User: A tryptophan in a loop stands out at this site on a Pseudomonas PqqD family protein, and a 77-residue minibinder lies against it.

Target: MSDITGEATVIRNASVLAAEIGGELVLMSVSQWHYFGLNSVASDIWERLASPVRVDTLCEALVAEYDADIQVIRQDVMELLSKLVSRELIEVQA

Starting binder: DEDEPIYLQERPPEGAYLAIDKDGNLVIQKLIRFRGRDLVFQVILDKNGNVIDYKLLPEPILDDDYDWIYIPPELIQ

This is the structural model for those sequences.
């Protein structure tokens, strides 16, 4: 079963705290006392998830921002989003 | 490490420091490691458990006016 499609809408979990250092983010889940680091590209994606966004729209914005291959962007975005869902850092809306 | 979009949590060397501040808020200084640096993620909770502030610190800042309790990493869930 596919977990996330390009038509899905994602949003960051409101209970996750994010603090910036050196252009990167450290996330803290206050419910579980777990923390995670995001590199600069993942941090940019995280900030774009402040409001609900369709995965396709996110990918298109990143292609424009980084002047990158859409297929590479989609693969990297899907991989990141899957990890964020598995860590309960974002929510998927149907 | 830099090539990965997300880092796994690393167990901090000393866990966390907790105290109640002068206003009755719970101050939590969670020890973390980020990119090989030892840092502190400070969270302040009000009496109802709501987060009212948080930030990264370069090291624990344990105000002498407060009674700090250390929670070892084995006791943090």

What surrounds it?

Expert: Beside that tryptophan, W33, the target presents hydrophobic strands and a neighbouring helical surface. Every structure and effect here is computed, by comparing predicted interfaces, rather than measured.

User: Binder I6 rests on target F36, L38 and K83, while Q77 has no steady partner. Is I6V/Q77T predicted to bind worse?

Expert: No, about equally, so the start remains the working design. V6 touches target L38 and L80, T77 grazes Q32, and binder E4 loses its hydrogen bond to target N39. The smaller side chain seems to find substitute packing.

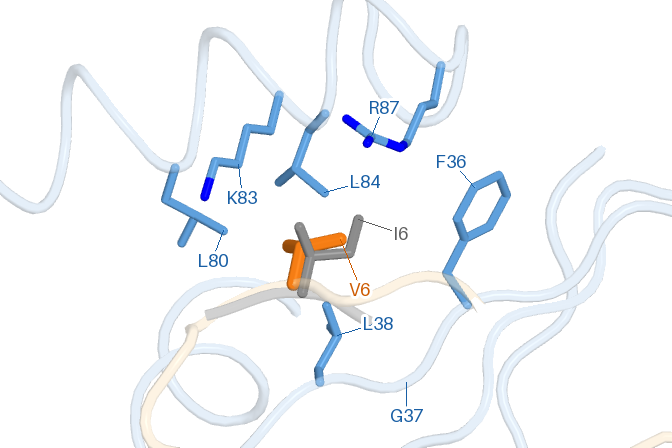
I6V near target F36, L38, L80 and K83, with the old side chain gray, the new orange and target residues blue. These views use one predicted model apiece and draw its polar contacts as dashes; the text goes by what most predictions agree on, which may be fewer bonds.

User: Binder Y7 lies against target G37, with a hydrogen bond between their backbones. Should Y7K outperform the working design?

Expert: No, predicted binding is far weaker. The variant has no reliable pose, so the cause is uncertain, but flexible, charged lysine may be a poor replacement for a flat ring.

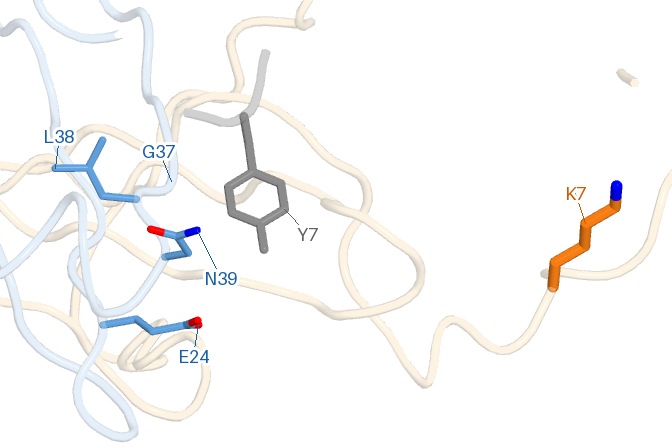
Y7K, overlaid on the earlier pose, near target G37, L38 and N39.

User: Binder E10 has no steady contact, and R37 brushes target I21. Does E10D/R37K make a better or worse binder?

Expert: Neither; predicted binding stays comparable. Neither new residue engages the target steadily, and keeping the charges at such peripheral positions probably changes little.

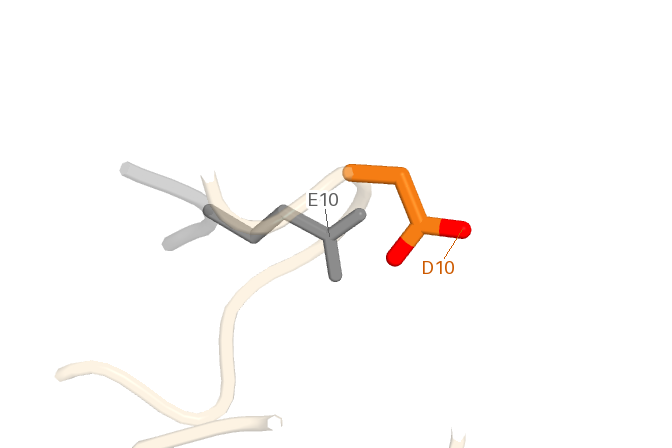
E10D, with no target residue close enough to draw.

User: Binder P5 sits against target L80. Determine whether predicted binding rises after P5F.

Expert: Yes, it rises, and this becomes the working design. F5 reaches target V41, Y66 and I73, while the backbones of binder F5 and Y7 hydrogen-bond to target N39. The large ring may help anchor this loop against the helices.

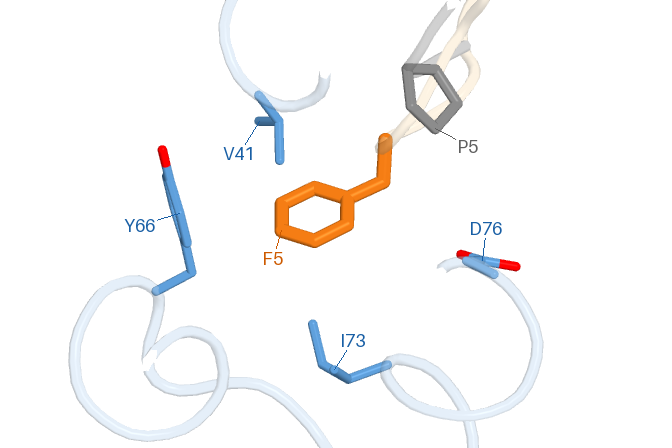
P5F among target V41, Y66, I73 and D76.

User: Binder E10 now touches target F36 and forms a salt bridge with R87; binder R35 forms one with target E24. Will E10R/R35E bind worse?

Expert: Yes, far worse in the model. R10 merely skims target Y35, E35 faces the like-charged E24, and the pose shifts, pulling binder F5 off target Y66 and I73. Losing both charge pairs probably hurts, though their shares can't be separated.

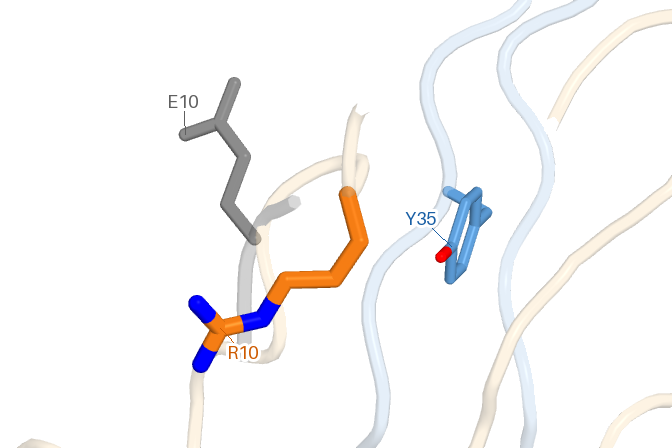
E10R beside target Y35.

User: Binder R33, in a strand, hydrogen-bonds through its backbone to target Y35. Does R33P outperform the working design?

Expert: No, it is predicted to underperform badly. P33 keeps that bond and packs against Y35, while binder F34 leaves target G37. These contacts hardly explain so large a drop; proline may strain the strand.

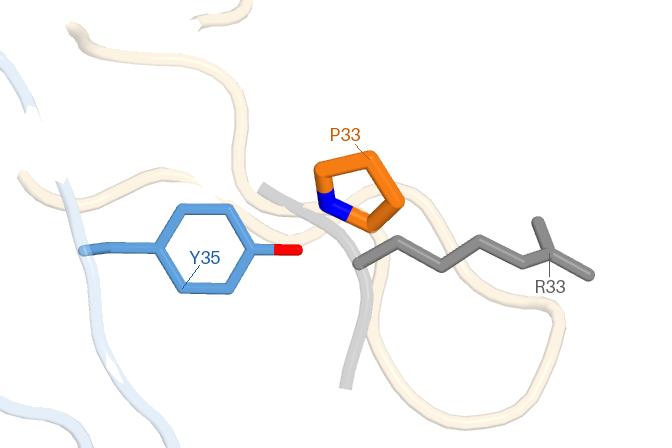
R33P beside target Y35.

User: Binder E10 meets target F36 and R87, and E14 brushes target Y35. Is E10D/E14Q a better or worse binder?

Expert: A worse one, by prediction. D10 keeps the R87 salt bridge but loses its packing, and Q14 still only brushes Y35. Aspartate's shorter reach may matter now that position 10 is engaged, though E14Q could contribute.

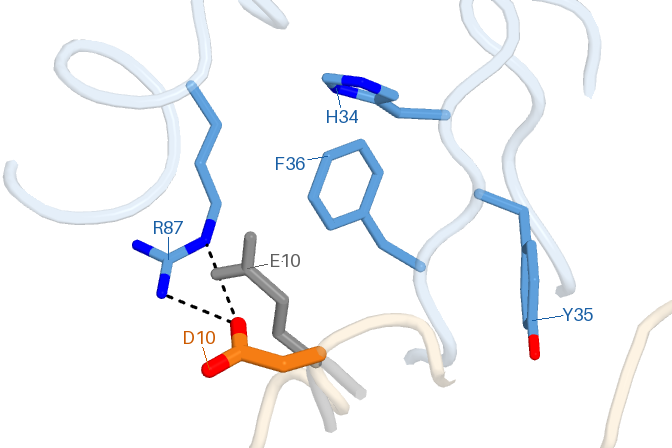
E10D near target H34, Y35, F36 and R87.

User: Take binder E14, at the edge of target Y35, and R35, paired with target E24. Does predicted binding rise after E14D/R35K?

Expert: No, it falls. K35 keeps the salt bridge and D14 stays marginal, while binder V43 replaces A16 against target W33. The contacts give no clear cause.

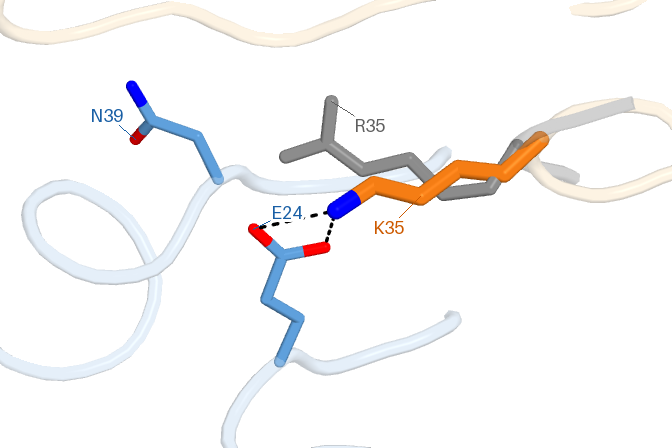
R35K near target E24 and N39.

User: Binder F5 contacts target V41, Y66 and I73; I52 has no steady partner. Is F5L/I52L going to bind worse?

Expert: Yes, worse in the prediction. L5 lies on target V41, D76 and L80, L52 stays uninvolved, and binder I6 loses target V41, A42 and I45. Leucine may settle where it displaces its neighbour.

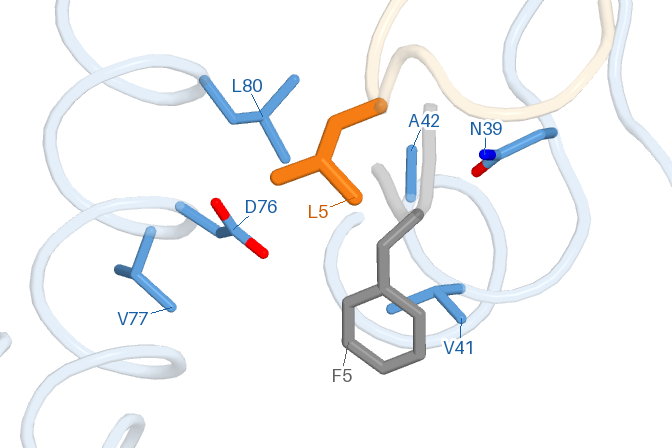
F5L near target V41, D76 and L80.

User: From that same F5 position against target V41, Y66 and I73, does F5V alone outperform the working design?

Expert: No, it is expected to underperform. V5 moves to target A42, D76 and L80, and binder I6 loses the same three partners. This single substitution supports the idea that branched aliphatic side chains here unseat I6.

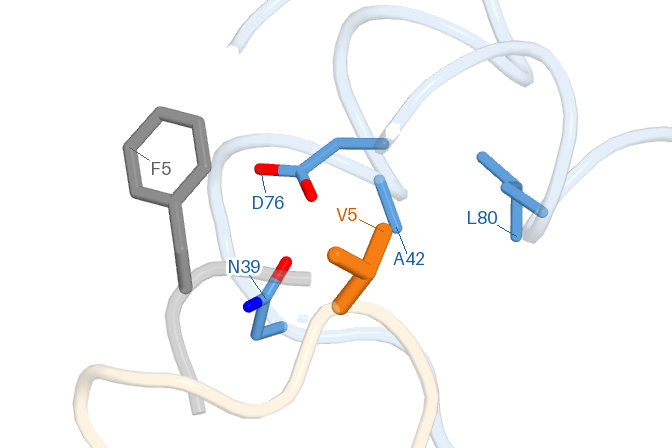
F5V near target A42, D76 and L80.

User: Binder A16 touches target W33, and F34 covers target I21, E24, V26 and G37. Is A16I/F34L better or worse?

Expert: A far worse predicted binder, with no dependable pose. Isoleucine might crowd W33, or leucine might underfill the ring's space; either could be responsible.

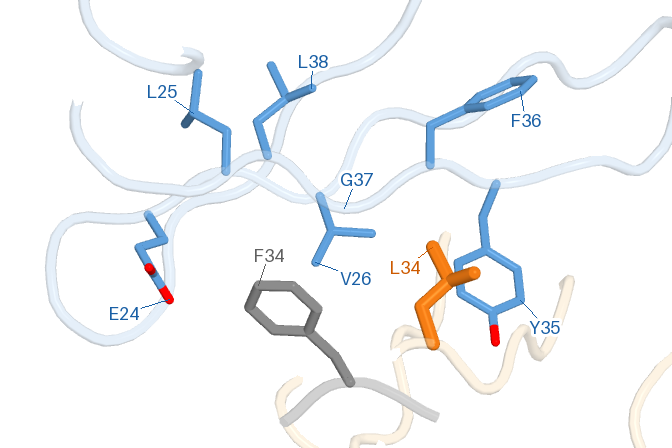
F34L, overlaid on the earlier pose, near target E24, V26 and G37.

User: Binder E4's backbone bonds to target N39, and L56 rests on target A19 and I21. Determine whether predicted binding rises after E4K/L56I.

Expert: No, it stays flat. Both positions keep those contacts, and K4 adds a salt bridge to target E79. Binder Y7 loses its hydrogen bonds to target N39, perhaps cancelling any gain.

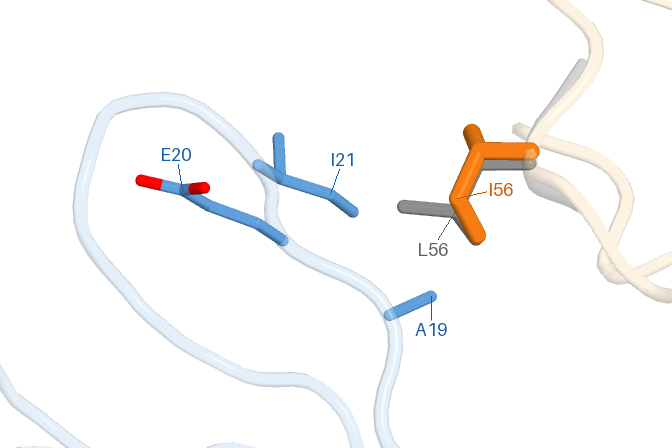
L56I near target A19, E20 and I21.

User: Binder F5 sits on target V41, Y66 and I73, and Q9 touches target G37, pairing backbones with it. Will F5P/Q9E bind worse?

Expert: No, about equally in the model. P5 loses the ring's packing but keeps its backbone bond to N39, and E9 still pairs with G37. New contacts from binder R11 to target Y35 and binder P12 to target H34 may compensate, so phenylalanine is not indispensable.

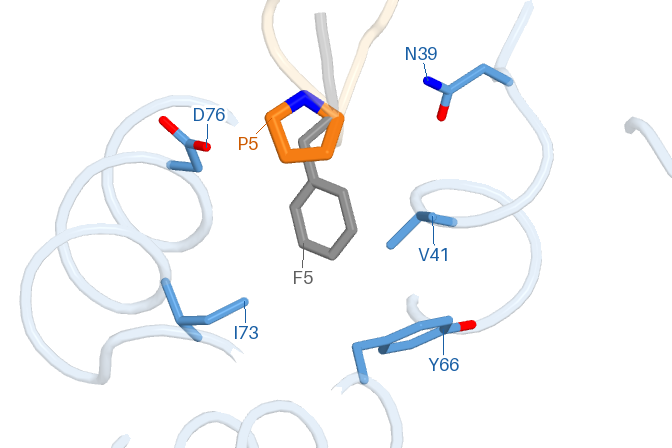
F5P near target N39, V41, Y66 and I73.

User: Binder Y7 now packs against and hydrogen-bonds to target N39, while L8 touches target L38, L80 and L84. Does Y7F/L8I outperform the working design?

Expert: Yes, it is predicted to, and both substitutions carry forward. F7 keeps the N39 contacts, suggesting the hydroxyl is dispensable. I8 trades L84 for target F36 and K83, possibly fitting better between strand and helix, though neither substitution is tested alone.

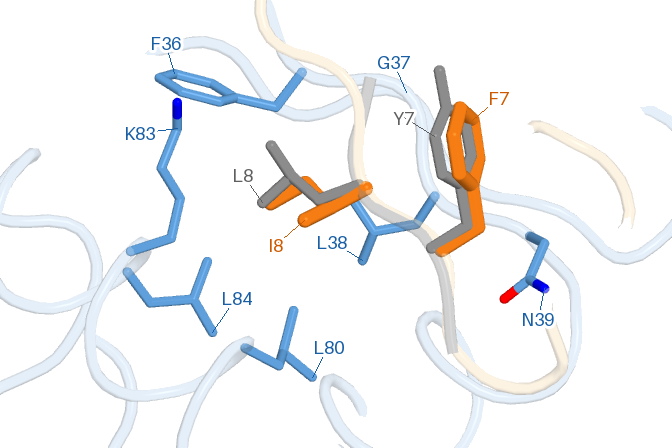
Y7F/L8I near target F36, L38, N39, L80 and K83.

User: Binder P12 leans on target H34, and R37 grazes target I21. Does P12K/R37I give a better or worse binder?

Expert: A better one, by prediction, and it becomes the working design. K12 still meets H34, I37 has no steady contact, and binder P13 gains target H34 and Y35. Removing one proline may let the next settle, but R37I could also matter.

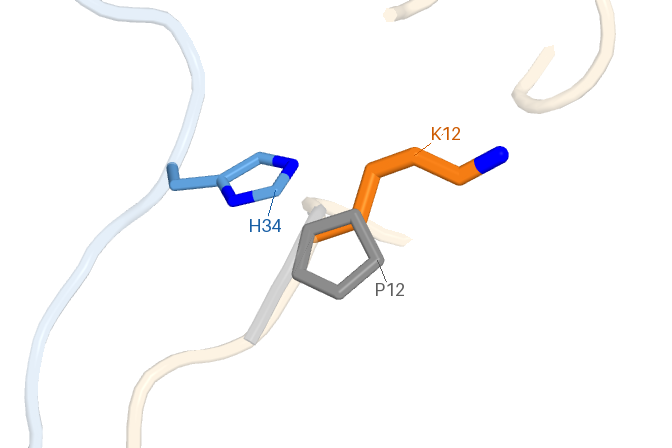
P12K beside target H34.

User: Binder F34 lies over target I21, E24, V26 and G37. Does predicted binding rise after F34Y?

Expert: No, it stays level, and F34 remains. Y34 hydrogen-bonds to target E24 and the I21 backbone but gives up V26 and G37, apparently an even exchange of packing for polar contacts.

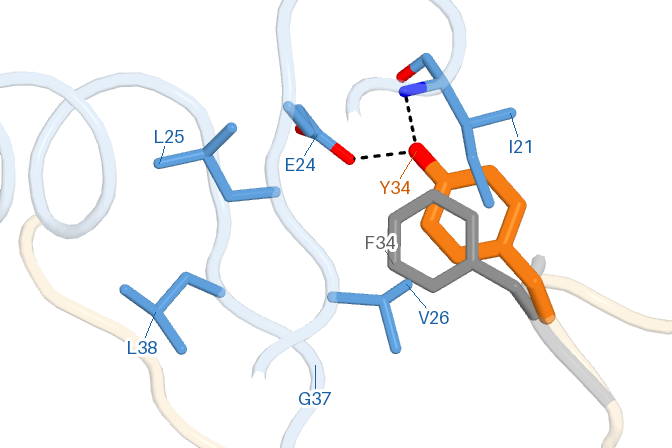
F34Y near target I21, E24, V26 and G37.

User: Which design comes out best?

Expert: The one carrying P5F/Y7F/L8I/P12K/R37I, with a confidently modelled interface and far better predicted binding than the start.

Final binder: DEDEFIFIQERKPEGAYLAIDKDGNLVIQKLIRFRGIDLVFQVILDKNGNVIDYKLLPEPILDDDYDWIYIPPELIQ

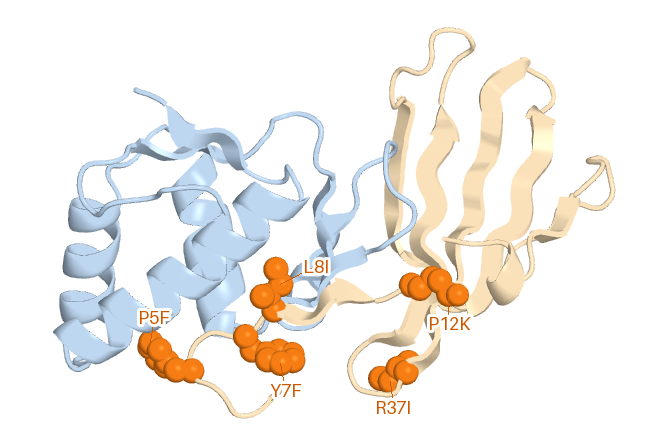
The final complex, target pale blue and binder pale orange, with side chains changed from the start as orange spheres.

User: What does this target want from a binder?

Expert: The predictions favor hydrophobic binder residues against the target's helices: F5 toward V41, Y66 and I73, I6 toward A42 and I45, and I8 between L38 and L80. Binder positions 7, 9 and 11 pair backbones with target N39, G37 and Y35, and position 7 suits an aromatic ring.

They also favor glutamate at binder 10, facing target K83 and R87, and arginine at 35, facing target E24. Either phenylalanine or tyrosine suits binder 34, while F41, V43 and L56 cover the hydrophobic strands around target L17, A19 and M28. Binder P13 and A16 meet target W33.

They disfavor lysine at binder 7, proline at 33, and valine or probably leucine at 5. Reversing the charges at 10 and 35 together, or combining a bulkier 16 with a nonaromatic 34, is also predicted to cost heavily.